The target is a dual specificity protein phosphatase from Percomorphaceae.

Target sequence: SVLFFRHSAESRADLITRQITHVLSAAHSKRRGPPEIYEVMKITYMGIEAHDSCDFDISVHFCAAADFIHRALSSGGKVLVHCHVGVSRSATLVLAYLMLKQNLTLVEAICAVKDKRGIIPNRGFLRQLIKLNGQLFGMLH

Starting nanobody sequence: QLQLVESGGGLVQAGGSMRLSCAASRNIENLVMGWHRQAPGKQRELVAKIPVEFPFYADSVKGRFTISRDNTKNTVYLQMNSLKVEDTAVYYCAAEDRNARLSYWGQGTQVTVSS

The predicted pose of the binder on its target:
């Protein structure tokens, strides 16, 4: 199983070459919806309408995103997790998945993905991940 | 509780390979499994751990050691390649239940690397 995340959506050629089966967008647009190519390629899609702002509460999406990623990887799929510009939203959701489904602390999750370029959540998202870490592994942490 | 029994230690020449095994007395699926080592006169140090499927390694062993687990056999392994004299130590199997905040340790197995 392979987990991907990107600053932006990959091109059609990249989706084919990497054999992506699932896409989680952190920058879902209700107006535009998912690209029609995903239906043609039979790619399973989940859209989250998240803003790259320290004030945005992305934590309400942690469980659903983690479940989506987990189901995709458990079925032998390959998952692309992306957002429009930057990396903050997609990185935050991937870190939450690692914490919720892979029993990693926040520090371990960051270490697990540091070799994948572009992993930098904003400060507000980091505070939300720190809160999740305390909930999962101890009230004093 | 949980009993951990290490096996596979012994004497090996530098550059050689050795595989350690750790058998657990019950299911390890939800436990963070790992290996630590303690050389004479030194503090015990983490060698490798595997919370579920993502392994973590000390810098001194990266690329040479591989931790793996088989939950169906309640066993965790440490494959040690390109062994150095500096790897000589007592190796301990460890299990951590992060929800219960409990840790369990084996009695250790000696690994001696001769030049």
């Amino acid at each position: 199983s392979v987990l991907f995340f990107r600053h932006s959506a990959e091109s059609r050629a990249d989706l084919i070459t990497r054999q992506i089966t699932h896409v989680l967008s952190a920058a879902h647009s209700k107006r535009r919806g998912p690209p029609e190519i995903y239906e043609v390629m039979k790619i399973t899609y989940m859209g989250i309408e998240a803003h790259d702002s320290c004030d945005f509460d992305i934590s309400v999406h942690f469980c659903a995103a983690a479940d989506f990623i987990h189901r995709a990887l458990s079925s032998g799929g390959k998952v692309l997790v992306h957002c429009h510009v930057g990396v903050s939203r997609s990185a935050t959701l991937v870190l939450a998945y690692l914490m919720l489904k892979q029993n990693l602390t926040l520090v371990e999750a960051i270490c697990a993905v540091k070799d994948k370029r572009g992993i930098i959540p904003n400060r507000g998202f980091l505070r939300q991940l720190i809160k999740l870490n305390g909930q999962l592994f101890g009230m004093l942490h | 509780q949980l009993q951990l029994v290490e096996s596979g230690g012994g004497l090996v020449q530098a550059g050689g390979s050795m595989r350690l095994s750790c058998a657990a007395s019950r299911n390890i699926e939800n436990l963070v499994m790992g290996w630590h080592r303690q050389a004479p006169g030194k503090q015990r140090e983490l060698v490798a751990k595997i919370p579920v499927e993502f392994p973590f390694y000390a810098d001194s062993v990266k690329g040479r050691f591989t931790i793996s687990r088989d939950n169906t056999k309640n066993t965790v392994y440490l494959q040690m390649n390109s062994l150095k004299v500096e790897d000589t130590a007592v190796y301990y199997c460890a299990a951590e239940d992060r929800n219960a905040r409990l840790s369990y340790w084996g009695q250790g197995t000696q690994v001696t690397v001769s030049s």

All structures and binding effects described here are predicted by computation, and none has been measured in a laboratory.

## Step 1: V52G

V52G, in the binder's CDR2 loop (residues are numbered sequentially along each chain), is predicted to improve binding greatly. Valine rests its side chain against target Q102, whereas glycine forms a backbone-to-backbone hydrogen bond with that residue. Binder N30, in CDR1, also gains a backbone hydrogen bond to target N103. Removing the side chain probably lets the main chains come close enough to pair. This variant becomes the incumbent, the design on which further substitutions are made.

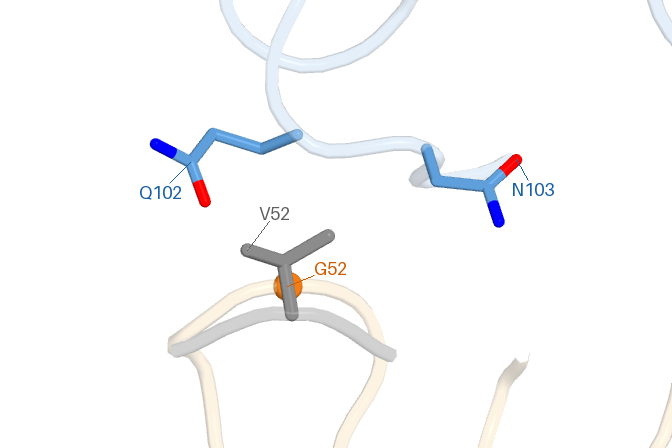
V52G beside target Q102 and N103, with the old side chain in gray, the new residue in orange and target residues in blue. Each close-up shows one of several predicted models, with close polar atoms joined by dashes; the discussion ignores those that don't recur across predictions.

## Step 2: R98S

With R98S in CDR3, predicted binding is sharply reduced. The arginine hydrogen-bonds to the backbone of target N103, forms a salt bridge with target E108 and lies against target F137. Serine is short and uncharged, so it presumably cannot span these partners, though the variant has no reliable modelled pose to confirm this. R98 stays.

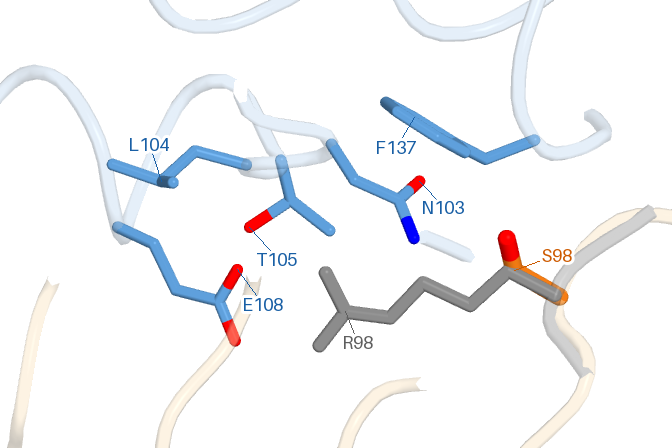
R98S laid onto the incumbent's pose, with target N103, L104, T105, E108 and F137.

## Step 3: F54L

The CDR2 substitution F54L underperforms in silico. Phenylalanine covers a patch formed by target L98, Q102 and L104, which leucine only grazes. Binder P51 picks up a backbone hydrogen bond and packing with target N103, but these do not make up the difference. Hydrophobicity alone seems insufficient without the reach and broad face of a ring, and the incumbent keeps F54.

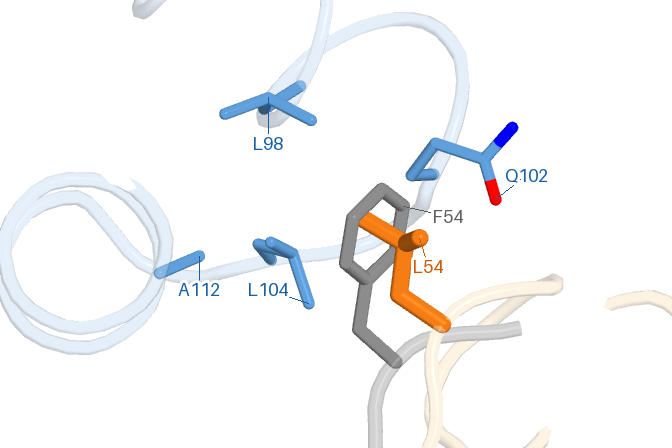
F54L with target L98, Q102, L104 and A112.

## Step 4: E96H

E96H, in CDR3, is predicted to impair binding and is set aside. Neither glutamate nor histidine holds a persistent contact with the target, so the contacts do not explain the loss.

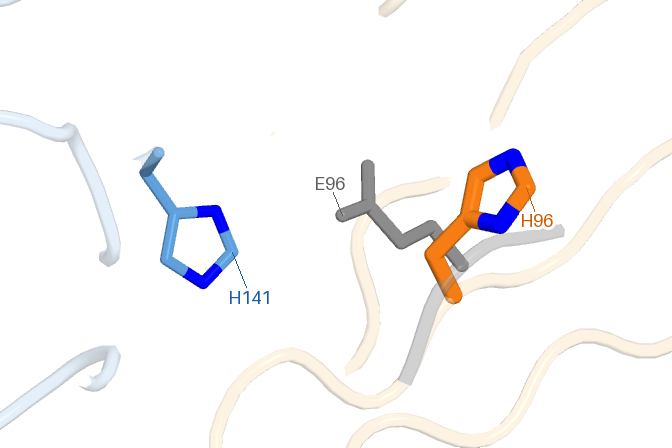
E96H shown with target H141.

## Step 5: G52E

By the model, the CDR2 variant G52E is far less likely to bind. Glycine pairs its backbone with that of target Q102, while the glutamate variant cannot be placed on the target with any certainty. A plausible reading is that a side chain here obstructs the close approach of the backbones. G52 is retained.

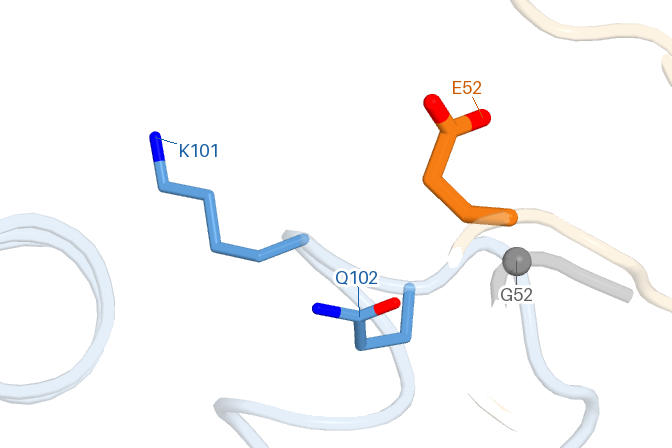
G52E near target K101 and Q102.

## Step 6: R98Y

R98Y is predicted to destabilize the complex severely. The incumbent's arginine ties CDR3 to target N103, E108 and F137, and no dependable arrangement emerges with tyrosine. A ring could in principle lie against target F137, but it brings no positive charge for target E108, which suggests that bulk is not enough. The incumbent stands.

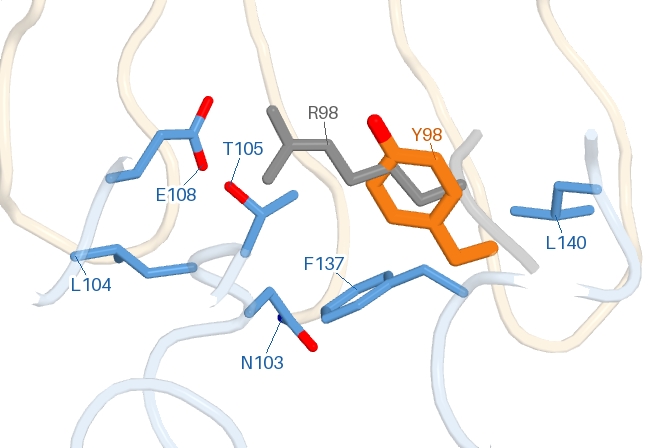
R98Y among target N103, L104, T105, E108, F137 and L140.

## Step 7: P51H

Predicted binding falls steeply with P51H in CDR2. Proline sits against target L104, and the histidine variant has no well-defined binding mode. Proline both supplies a compact nonpolar surface and restricts the backbone just before binder G52, so the loss could reflect poorer fit, a looser loop or both. P51 remains.

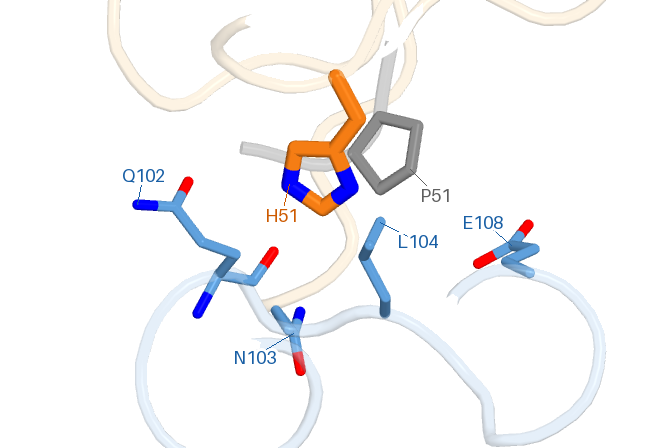
P51H with target Q102, N103, L104 and E108.

## Step 8: R101H

R101H, in CDR3, leaves predicted binding essentially unchanged. Arginine only brushes target F137, G138 and M139, and histidine makes similarly faint contact with target F137 and G138. The position appears to be peripheral, with neither side chain contributing much. The incumbent keeps R101.

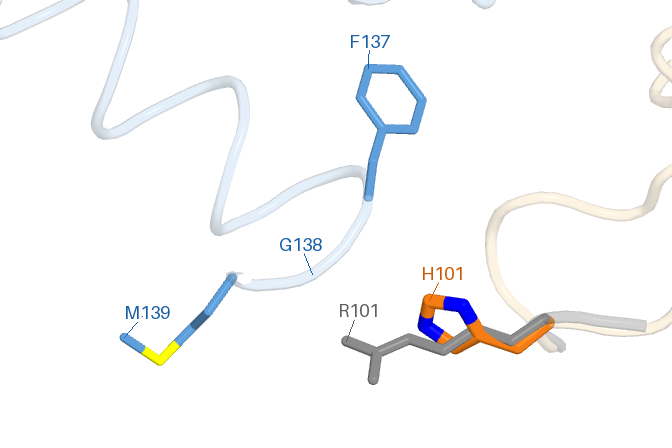
R101H beside target F137, G138 and M139.

## Step 9: R98N

The CDR3 variant R98N underperforms the incumbent by a wide margin in silico and is dropped. Where arginine engages target N103, E108 and F137, asparagine yields no trustworthy pose. Its amide can donate hydrogen bonds, but it is neutral and probably too short to reach the same partners.

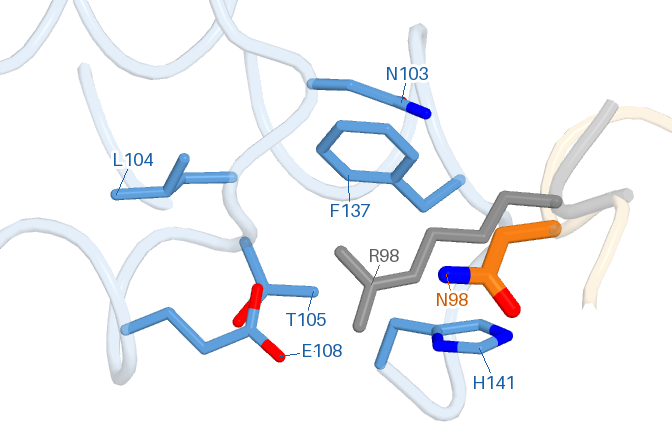
R98N superimposed on the incumbent's pose, with target N103, L104, T105, E108, F137 and H141.

## Step 10: F54Y

F54Y, in CDR2, is predicted to stabilize the complex. Tyrosine preserves the ring's contacts with target L98, Q102 and L104 and extends to target A112. No new hydrogen bond is seen for the hydroxyl, so the benefit may come from a slightly longer side chain filling the patch more completely. The new incumbent carries V52G and F54Y.

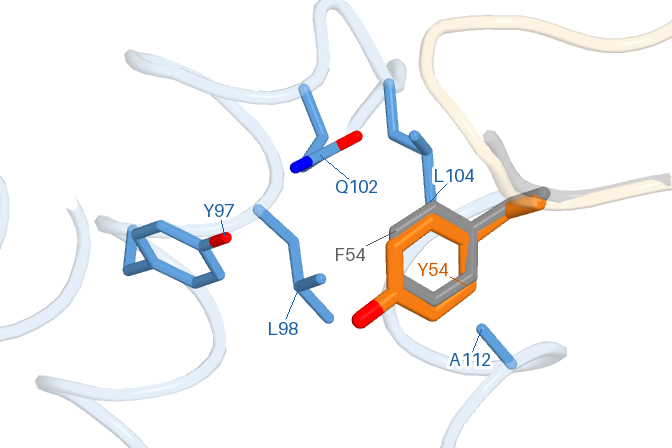
F54Y with target Y97, L98, Q102, L104 and A112.

## Step 11: E96L

With E96L in CDR3, the design is much less likely to bind, by the model. Leucine, like glutamate, has no lasting contact with the target, so again the interface offers no explanation. Since histidine also does worse, glutamate may support the shape or charge balance of this arginine-rich loop, though that is conjecture. E96 stays.

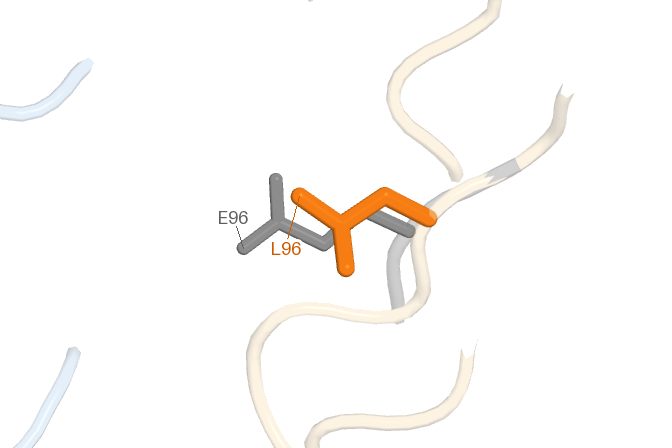
E96L, with no target residue close enough to be drawn.

## Step 12: R98K

R98K is predicted to impair binding heavily. Lysine keeps the positive charge, yet the model finds no convincing pose to replace the one in which arginine meets target N103, E108 and F137. Taken with serine, tyrosine and asparagine, this points to a need for arginine's flat guanidinium group, which can donate hydrogen bonds in several directions from the end of a long chain. R98 is kept.

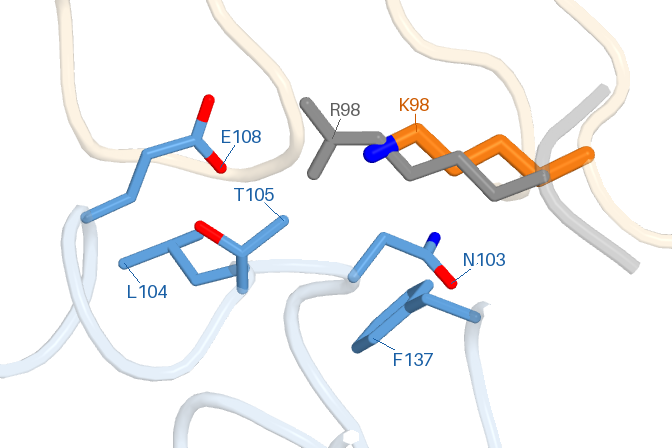
R98K with target N103, L104, T105, E108 and F137.

## Step 13: G52H

Predicted binding is greatly reduced by G52H in CDR2. Histidine leans on target Q102 in place of glycine's backbone hydrogen bond, and binder N30 loses its bond to target N103. Binder E53 gains a hydrogen bond to target Q102, which does not compensate. The pattern resembles that of the starting valine, supporting the idea that a side chain holds the backbones apart. G52 remains.

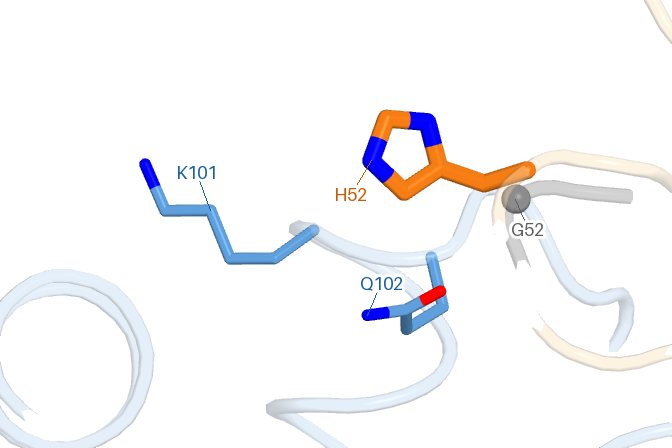
G52H beside target K101 and Q102.

## Step 14: N99R

The CDR3 substitution N99R outperforms the incumbent in silico. Asparagine makes only glancing contact with target L136, whereas arginine hydrogen-bonds to the backbone of target L100 and lies along target F137. Its length probably brings a donor within reach of a backbone carbonyl while offering surface to the aromatic ring. N99R joins V52G and F54Y in the incumbent.

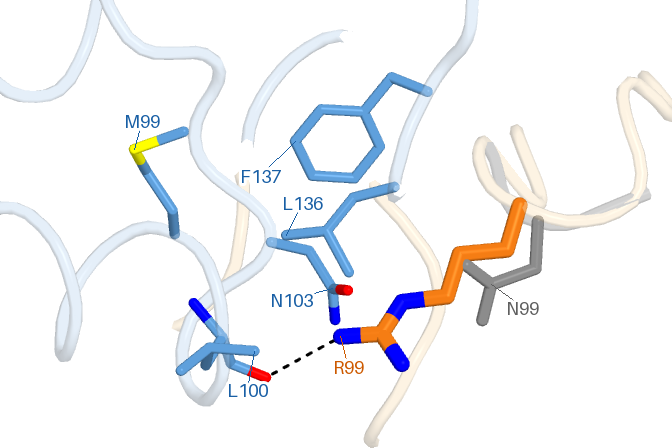
N99R with target M99, L100, N103, L136 and F137.

## Step 15: F56R

F56R, in CDR2, is predicted to destabilize the complex. Phenylalanine packs against target L104 and E108. Arginine exchanges that packing for a hydrogen bond to the backbone of target E108, without forming a salt bridge, and binder R98 loses a contact it makes with target L140 in the incumbent. The new bond appears to be worth less than the lost packing, so F56 stays.

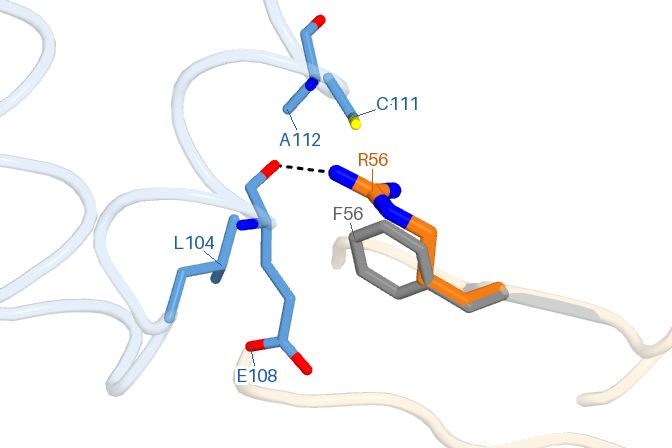
F56R near target L104, E108, C111 and A112.

## Step 16: F56Y

At the same position, F56Y reduces predicted binding. Tyrosine still rests against target E108 and adds a hydrogen bond to its backbone, but gives up phenylalanine's contact with target L104. As with arginine, satisfying a polar group may draw the side chain away from the leucine. The hydroxyl that helps at binder position 54 does not help here, and the incumbent is unchanged.

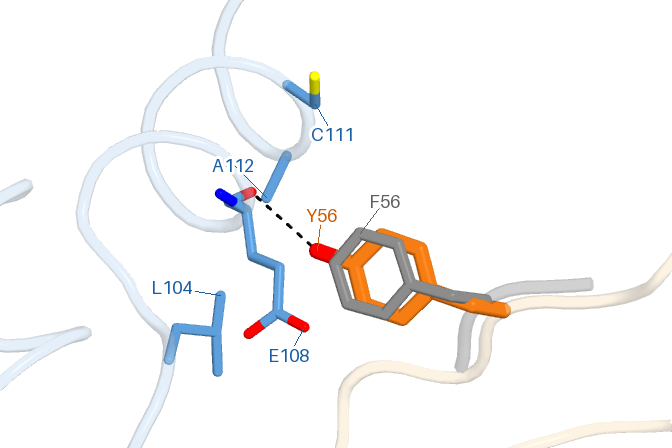
F56Y near target L104, E108, C111 and A112.

## Step 17: Y54S

Y54S, in CDR2, makes the design less likely to bind, by the model. Tyrosine spans target L98, Q102, L104 and A112, of which serine retains only L104. Binder F56 also loses its packing with target L104, and binder R98 with target L140. The ring may therefore help seat other interface residues as well as covering its own patch. Y54 is retained.

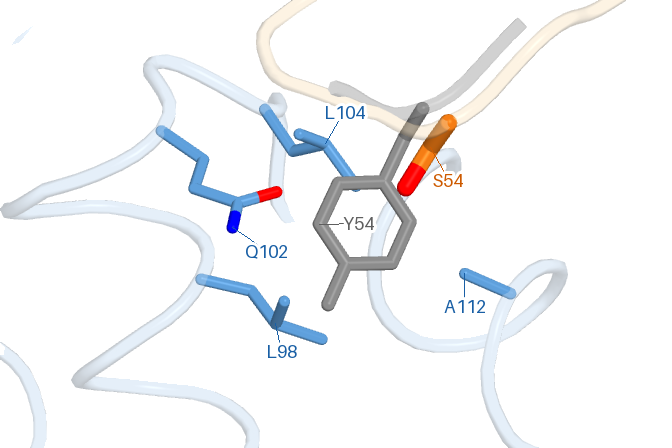
Y54S with target L98, Q102, L104 and A112.

## The final design

The best design of the series carries V52G, F54Y and N99R. It is predicted to bind far better than the starting nanobody, and its interface is modelled with confidence.

Final sequence: QLQLVESGGGLVQAGGSMRLSCAASRNIENLVMGWHRQAPGKQRELVAKIPGEYPFYADSVKGRFTISRDNTKNTVYLQMNSLKVEDTAVYYCAAEDRRARLSYWGQGTQVTVSS

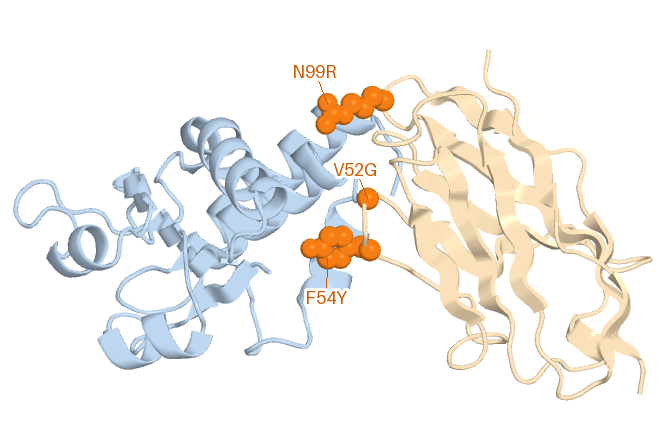
The whole final complex, with the target in pale blue, the binder in pale orange and the substitutions V52G, F54Y and N99R marked by orange spheres.

## What this target wants from a binder

The predictions favor a binder that hydrogen-bonds to the target backbone at L100, Q102 and N103, covers target L104, and meets target E108 with positive charge. In the final model, binder K49 and R98 supply that charge through salt bridges, while binder N30 and E53 add backbone hydrogen bonds to target N103 and Q102, respectively. N30, K49 and E53 are not varied, so their importance is inferred from contacts alone.

In the binder's CDR2, the model prefers proline at 51 against target L104 and glycine at 52 for backbone pairing with target Q102. Position 54 is best served by an aromatic ring, with tyrosine ahead of phenylalanine, and position 56 by the nonpolar ring of phenylalanine. In CDR3, it favors arginine at 98 to link target N103, E108, F137 and L140, and arginine at 99 to reach target L100 and F137. Binder position 101 accepts arginine or histidine about equally.

The predictions argue against histidine at binder position 51, adding a side chain at 52, shrinking the side chain at 54, trading packing for a hydrogen bond at 56, and replacing R98, even with lysine. They also favor keeping binder E96, where both replacements reduce predicted binding even though the residue has no steady contact with the target.